Mutating a nanobody against an AlpA family transcriptional regulator

The target is an AlpA family transcriptional regulator from an unclassified Limnohabitans, possibly just one domain of the protein.

Target sequence: MEQHITPRKALRIDSVIERTGVSKTHLYRLIQAEKFPRPVKLSERVSVWDAALVDQWLSSKFEGVKA

Its site is mostly helical, with hydrophobic Trp57, Leu58 and Phe62 among polar residues such as Glu18, Arg19, Ser59 and Lys61. Loops contribute Gly21, Val22, Lys35, Gly64 and Val65.

The binder is a 119-residue nanobody, starting from this sequence: QVKLEESGGGLVQAGRSLRLSCAASEHDLSNYIMGWFRQAPGKERESVAVIVWGSGFTSYADSVKGRFTISRDNAKKTLYLQMNSLKPEDTAVYYCAASHLIGDLEPSWGQGTQVTVSS

The predicted pose of the binder on its target:
Amino acid sequence: MEQHITPRKALRIDSVIERTGVSKTHLYRLIQAEKFPRPVKLSERVSVWDAALVDQWLSSKFEGVKA
Amino acid sequence: QVKLEESGGGLVQAGRSLRLSCAASEHDLSNYIMGWFRQAPGKERESVAVIVWGSGFTSYADSVKGRFTISRDNAKKTLYLQMNSLKPEDTAVYYCAASHLIGDLEPSWGQGTQVTVSS
């Protein structure tokens, strides 16, 4: 019996902006503050984000900030 | 603080459709994510569908993909959930929620609307 594993999907910056509605400048400010997932650099000019981590970040917005 | 007012819940026969609405008090939702959540008796609240208001990006729970559609009307500041091919397991209280994408604010929740699907 074989379970179907959901494929991982990598997002480039334009797709992250489209998905989150957050500007590039704000995304990198959030990354510096450790409040958004860090990208993986595939090359000097190519950074990618795990789509599942971006979606988890969006979902986290519905969980309250704990003291 | 966004005030959210849900409507459209009710009792419906399995296989039929229902449309939920959620009116938001905020005049500028461009930096918000909004969504529908549901909670059945004795279960934890679960995400059903979300929409990033500014971009229109949507995401759905696997259990509702292909049957439910989230949408928004920016002129009316209203969030919708079109629920087709309803099943008894969709029975729950449905909540509208809104959160600011950039700030560290608590999300806003509506009071919930009951959806009951009879077989």

All structures and binding outcomes here are predictions from modelled interfaces, not measurements. Numbering runs sequentially along each chain, without an antibody scheme. Each variant is made from, and compared with, the working design, meaning the best nanobody so far.

1. Q: What happens when we mutate Ser55 to Asp in CDR2? A: The modelled interaction gets much weaker, and the complex cannot be placed reliably. Ser55 hydrogen-bonds to the backbone of target Glu18. Aspartate lacks serine's hydroxyl donor and brings negative charge toward an acidic residue, either of which could explain the loss. Ser55 stays.

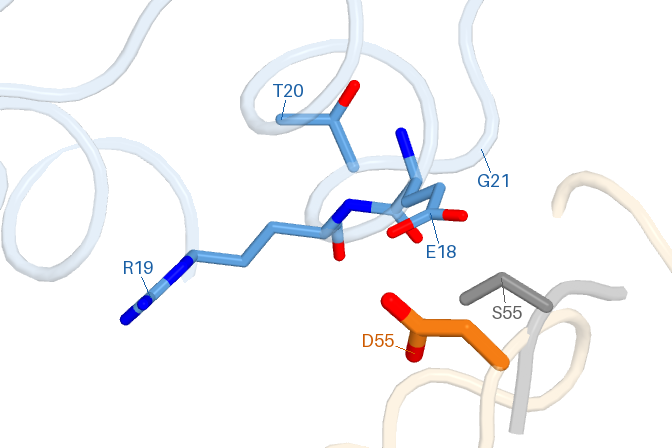
Ser55 to Asp beside target Glu18 and Arg19, with the old side chain gray, the new one orange and target residues blue. In every panel, a dashed line is a polar contact in that particular model; some don't hold up in repeat predictions, and the text doesn't count them.

2. Q: What about Gly35 to Arg in CDR1, with Ala97 to Leu in CDR3? A: This pair greatly weakens the modelled interaction, leaving no dependable pose. In the working design, Gly35 grazes target Phe62 and Ala97 rests against it. Larger side chains probably crowd that ring, though we cannot tell which matters more. Neither is kept.

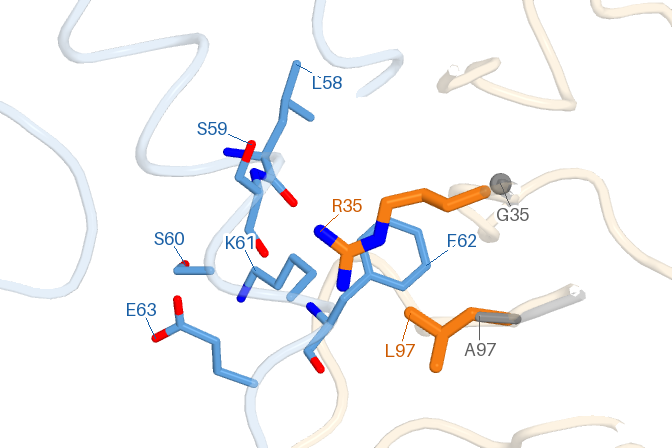
Gly35 to Arg and Ala97 to Leu, laid onto the earlier design's pose near target Leu58, Lys61 and Phe62.

3. Q: How does CDR1 respond to Ile33 to Val plus Gly35 to Phe? A: The modelled interaction is far weaker, and its geometry becomes uncertain. Ile33 lies against target Leu58, Lys61 and Phe62. Valine may cover less of that surface, while a ring at position 35 may compete for the space Phe62 occupies. Both mutations are dropped.

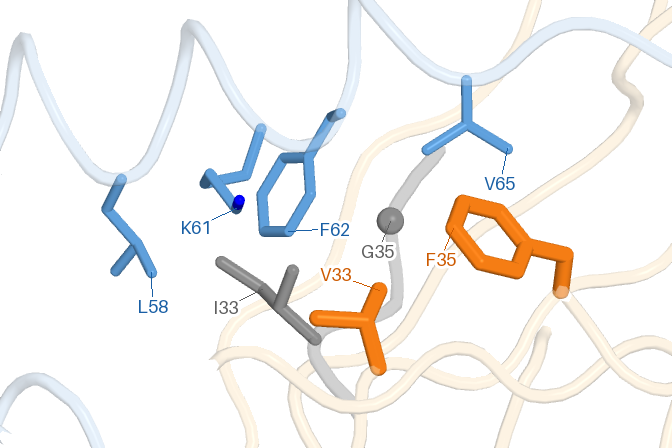
Ile33 to Val and Gly35 to Phe, with target Leu58, Lys61 and Phe62.

4. Q: Suppose we make only Ile33 to Lys? A: Again the modelled interaction weakens sharply, with no trustworthy arrangement of the chains. Lysine would put a positive charge where isoleucine meets hydrophobic target Leu58 and Phe62, close to the equally positive target Lys61. That mismatch is the likely cost, and Ile33 remains.

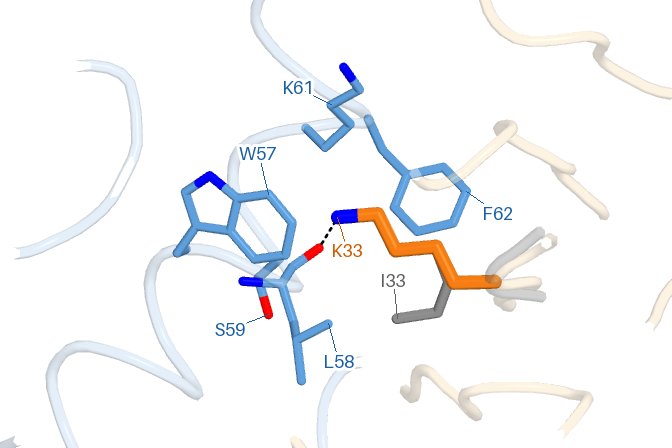
Ile33 to Lys, with target Leu58, Lys61 and Phe62.

5. Q: In CDR3, what follows from Leu101 to Phe and Asp104 to Asn? A: A much weaker modelled interaction, without a reliable pose. Leu101 nestles against target Val22 and Trp57, and its backbone hydrogen-bonds to target Lys61. Asp104 forms a salt bridge with target Lys35. Phenylalanine may fit poorly, and neutral asparagine cannot form that bridge, but their effects are not separated. We keep neither.

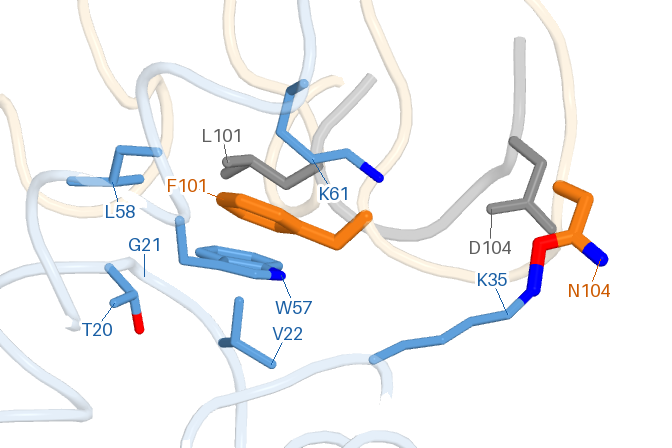
Leu101 to Phe and Asp104 to Asn, with target Val22, Lys35, Trp57 and Lys61.

6. Q: What does Val50 to Glu do in CDR2? A: It makes the modelled interaction much stronger. Valine's contact is with target Phe62. Glutamate preserves it while also lying against target Ser59 and hydrogen-bonding to it. Its carbon stem seems to serve the ring while its polar tip reaches the serine. Binder Glu106 also settles against target Val65. Glu50 enters the working design.

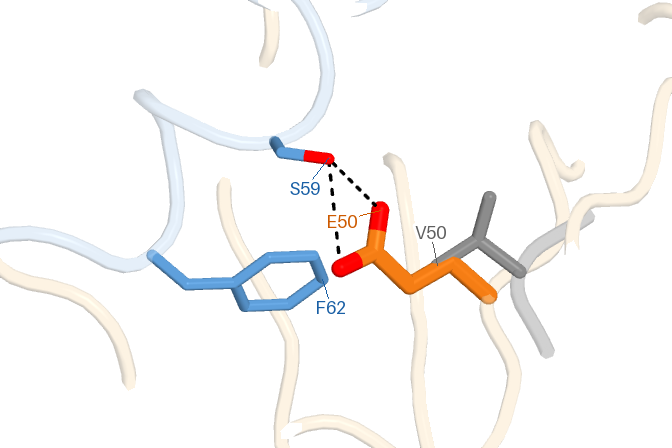
Val50 to Glu, with target Ser59 and Phe62.

7. Q: What if we combine Ile33 to Val with Leu101 to Ala? A: The modelled interaction gets far weaker, and no credible pose emerges. Both mutations trim hydrophobic side chains, one facing target Leu58 and Phe62, the other target Val22 and Trp57. Lost packing is a plausible cause, though either mutation could dominate. The working design is unchanged.

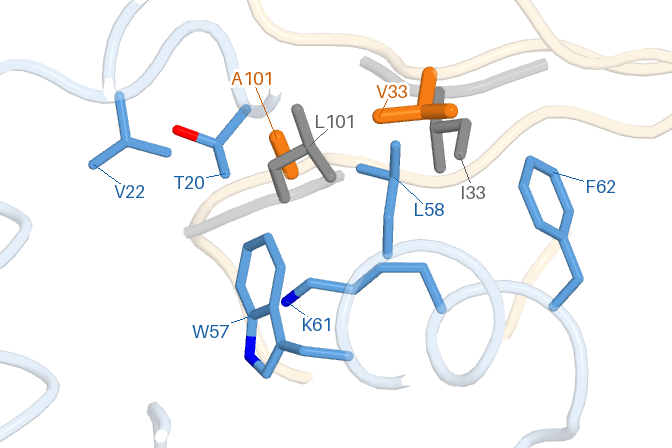
Leu101 to Ala and Ile33 to Val, with target Val22, Trp57, Leu58 and Phe62.

8. Q: How do Gly54 to Ser in CDR2 and Ser99 to Ala in CDR3 fare? A: Together they strengthen the modelled interaction. Ser54 brushes target Gly21, where glycine had no steady contact. Ala99 gives up serine's hydrogen bond to the backbone of target Lys61, but touches Phe62 as well as Lys61. Elsewhere, binder Ile33 loses its contact with target Lys61, and binder Glu106 its packing against target Val65. A methyl group may suit the surface beside Phe62, but the credit belongs to the pair, and both go forward.

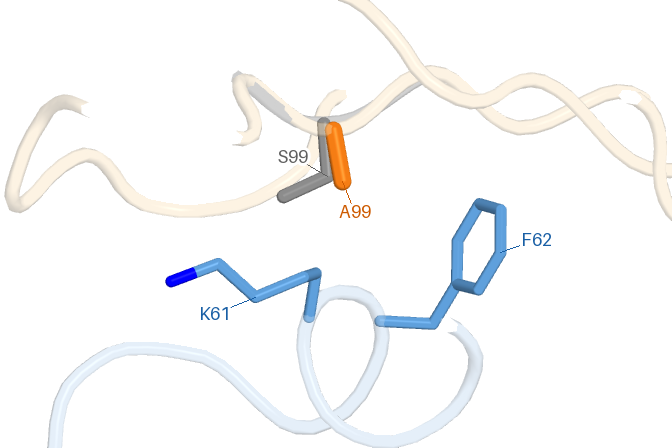
Ser99 to Ala, with target Lys61 and Phe62.

9. Q: What comes of His100 to Ser and Gly103 to Glu in CDR3? A: The modelled interaction stays about the same. Both original residues only skim target Lys61. Ser100 does likewise, Glu103 finds no steady partner, and binder Leu101 gains contact with target Leu58. These positions appear peripheral, and the mutations are not adopted.

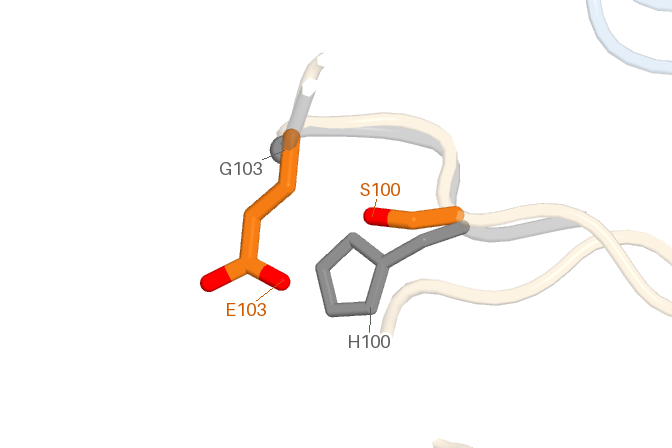
His100 to Ser and Gly103 to Glu, with no target residue close enough to be drawn.

10. Q: What happens in CDR2 with Val52 to Pro and Gly56 to Asp? A: The modelled interaction gets stronger. Pro52 keeps valine's contact with target Thr20 but not Leu58, and position 56 has no steady contact before or after. The gains lie nearby: binder Ser54 presses against target Gly21, and binder Ser55 picks up a hydrogen bond to the backbone of target Glu18. Replacing glycine and introducing proline both restrict a backbone, so the pair may hold the loop in a useful shape. Both join the working design.

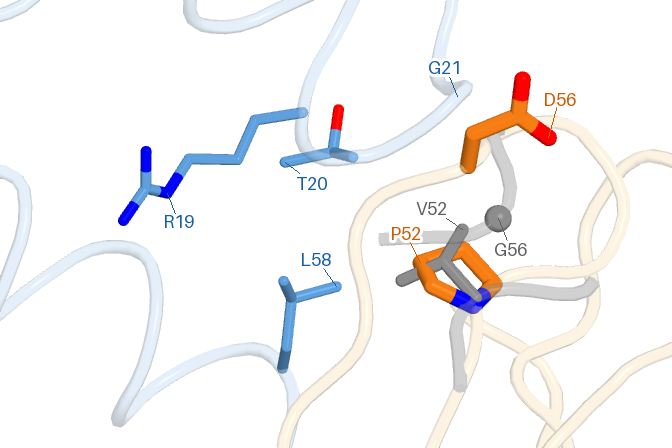
Val52 to Pro and Gly56 to Asp, with target Arg19, Thr20, Gly21 and Leu58.

11. Q: And Asn31 to Gln with Gly35 to Ser, both in CDR1? A: Here the modelled interaction is weaker. Asn31 grazes target Gly21 and His26, whereas Gln31 grazes only His26. Ser35 meets target Phe62 more fully than glycine does, and binder Ile33 regains target Lys61. However, binder Glu50, Glu106 and Pro107 lose, respectively, contact with target Phe62, a hydrogen bond to the backbone of target Val65, and contact with target Gly64. Even serine may nudge this region out of place, although Gln31 could contribute. Neither is retained.

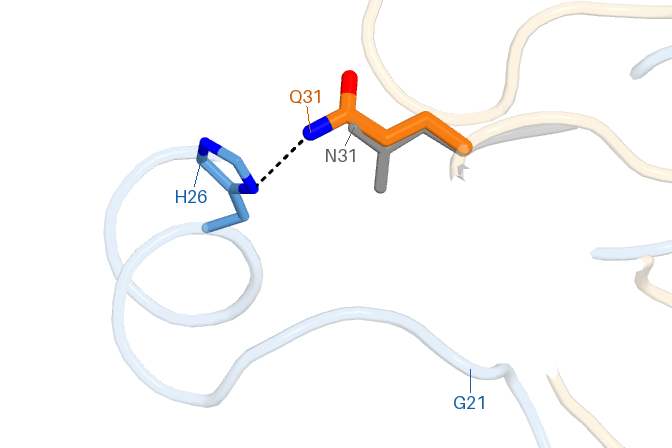
Asn31 to Gln, with target Gly21 and His26.

12. Q: What if we restore two starting residues, Glu50 to Val and Ala99 to Ser? A: The modelled interaction weakens. Val50 still touches target Phe62 but loses Ser59, and binder Pro107 leaves target Gly64. Ser99 recovers its hydrogen bond to the backbone of target Lys61 while touching Lys61 and Phe62. Given variant 6, losing glutamate is the likelier cause. Glu50 and Ala99 stay.

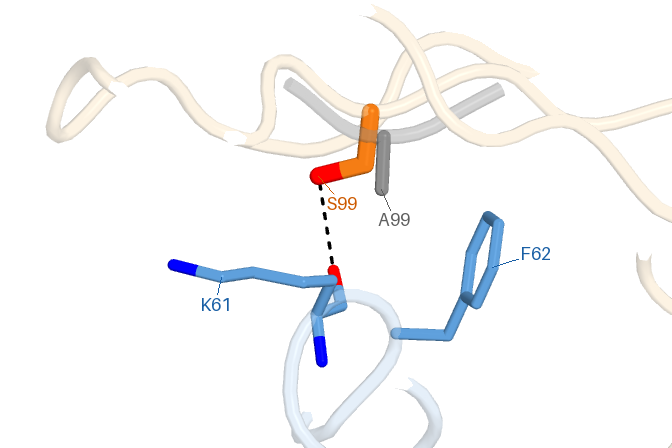
Ala99 to Ser, with target Lys61 and Phe62.

13. Q: How does CDR3 take Ala99 to Trp and Asp104 to Tyr? A: The modelled interaction is much weaker, with no convincing placement of the nanobody. Ala99 sits against target Lys61 and Phe62, probably leaving too little room for tryptophan. Tyrosine also removes the charge that pairs with target Lys35. Either could be responsible, and both are discarded.

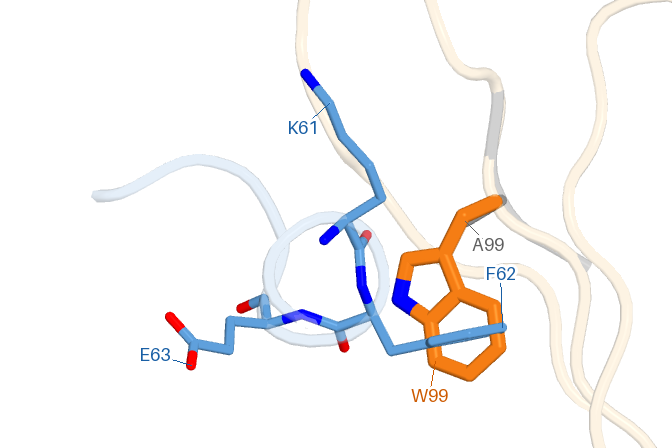
Ala99 to Trp, laid onto the earlier design's pose beside target Lys61, Phe62 and Glu63.

14. Q: What does Ile33 to Ala do by itself in CDR1? A: It weakens the modelled interaction. Alanine still touches target Phe62 but no longer reaches Leu58. Binder Phe57 loses target Asp55, while binder Leu101 gains packing against target Lys61. Taken with variant 4, this suggests that position 33 needs both hydrophobic character and reach, so we keep isoleucine.

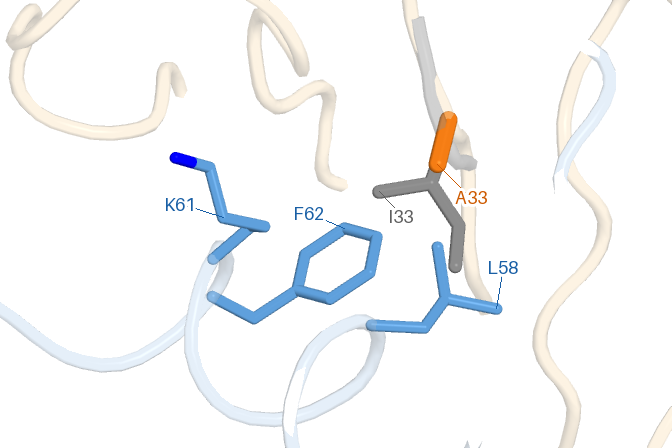
Ile33 to Ala, with target Leu58, Lys61 and Phe62.

15. Q: What is the effect of Phe57 to Lys in CDR2 with Leu101 to Gln in CDR3? A: A far weaker modelled interaction. Binder Phe57 spans target Arg19, Asp55 and Leu58; lysine keeps only Arg19, bringing like charges together. Gln101 keeps target Val22 and hydrogen-bonds to the backbone of target Thr20, while its own backbone bonds to target Lys61, but it loses target Trp57. Binder Ile33 regains target Lys61, yet binder Glu106 loses its bond to target Val65 and binder Pro107 leaves target Gly64. The new hydrogen bonds apparently cannot offset repulsion and lost packing. Both mutations are set aside.

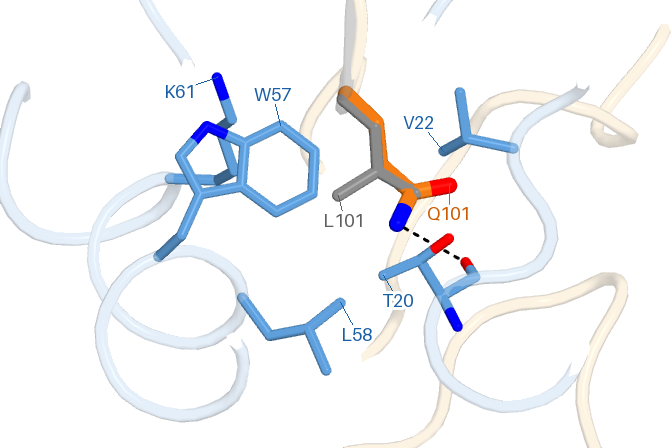
Leu101 to Gln, with target Thr20, Val22, Trp57 and Lys61.

16. Q: What about Asp104 to Glu in CDR3? A: The modelled interaction is essentially unchanged. Glutamate maintains the salt bridge with target Lys35 and also lies against that lysine. Either length of acidic side chain seems to serve, and Asp104 remains.

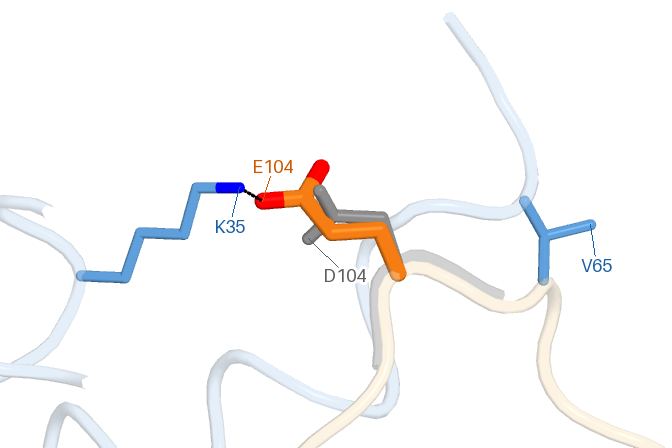
Asp104 to Glu, with target Lys35 and Val65.

17. Q: How does Ile102 to Val in CDR3 compare? A: The modelled interaction holds about level. Isoleucine touches target Val22 and His26, while valine keeps only His26. The Val22 contact from this position therefore appears dispensable. The working design keeps Ile102.

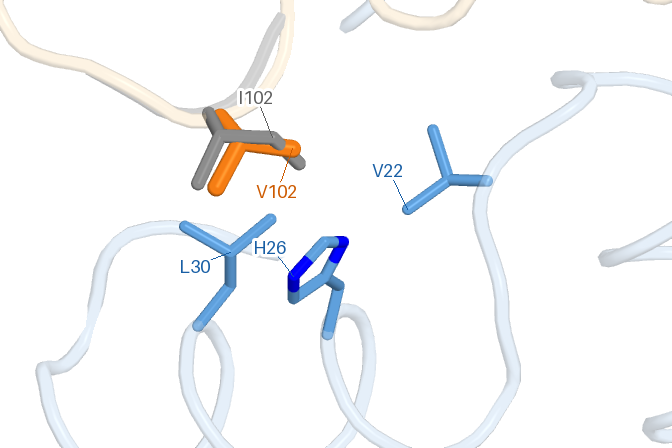
Ile102 to Val, with target Val22, His26 and Leu30.

18. Q: What results from Leu101 to Asp in CDR3? A: The modelled interaction gets much weaker, and the pose becomes unreliable. A short, charged side chain replaces leucine against hydrophobic target Val22 and Trp57, probably losing packing and burying charge. Variants with Phe, Ala or Gln here also do badly, suggesting that shape matters too, but only this one isolates the position. Leu101 stays.

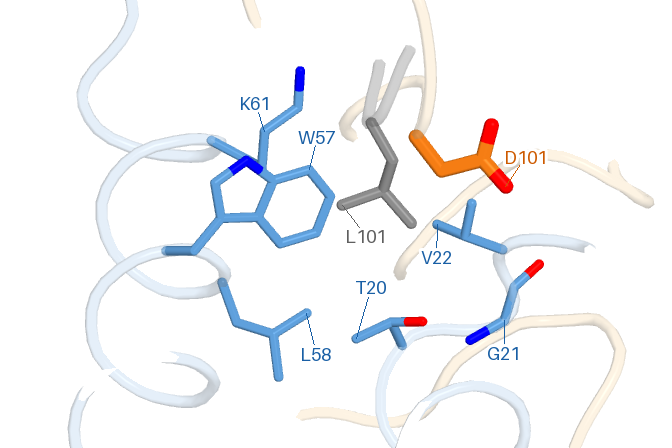
Leu101 to Asp, with target Val22, Trp57, Leu58 and Lys61.

The best design overall is variant 10, carrying Val50 to Glu, Val52 to Pro, Gly54 to Ser, Gly56 to Asp and Ser99 to Ala. Its modelled interaction is much stronger than the starting design's, and its interface is predicted with confidence.

Final sequence: QVKLEESGGGLVQAGRSLRLSCAASEHDLSNYIMGWFRQAPGKERESVAEIPWSSDFTSYADSVKGRFTISRDNAKKTLYLQMNSLKPEDTAVYYCAAAHLIGDLEPSWGQGTQVTVSS

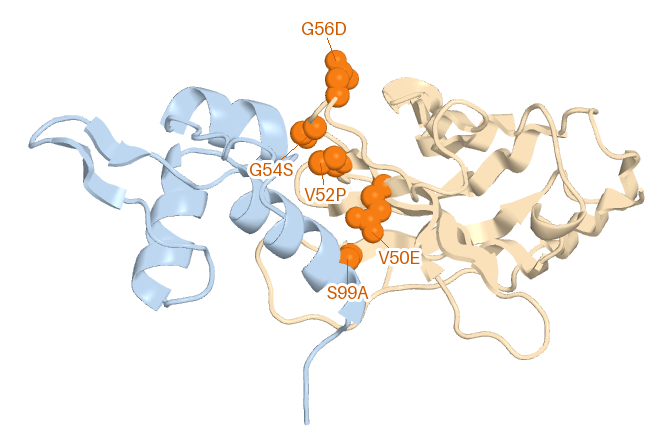
The whole final complex, with the target pale blue, the binder pale orange and side chains that differ from the start as orange spheres.

So what does this target want? The predictions favor a close, largely hydrophobic fit around target Phe62, supplied by binder Ile33, framework Phe37, Ala97, Ala99 and Pro107. Binder position 33 does best with isoleucine's reach to target Leu58, and position 101 with leucine against target Val22 and Trp57. Binder Phe57 covers target Arg19, Asp55 and Leu58.

Around this core, they favor polar groups with specific partners: binder Glu50 with target Ser59, binder Ser55 with the backbone of target Glu18 and Arg19, either acid at binder position 104 with target Lys35, and binder Glu106 with the backbone of target Val65. Pro52 with Asp56, and Ser54 with Ala99, are supported as pairs. Binder positions 100, 102 and 103 appear more forgiving.

The predictions argue against lysine or alanine at binder position 33, and aspartate at 55 or 101. On the less direct evidence of paired mutations, they also disfavor lysine at 57, losing the acid at 104, and bulk at 35, 97 or 99, where target Phe62 seems to need the room.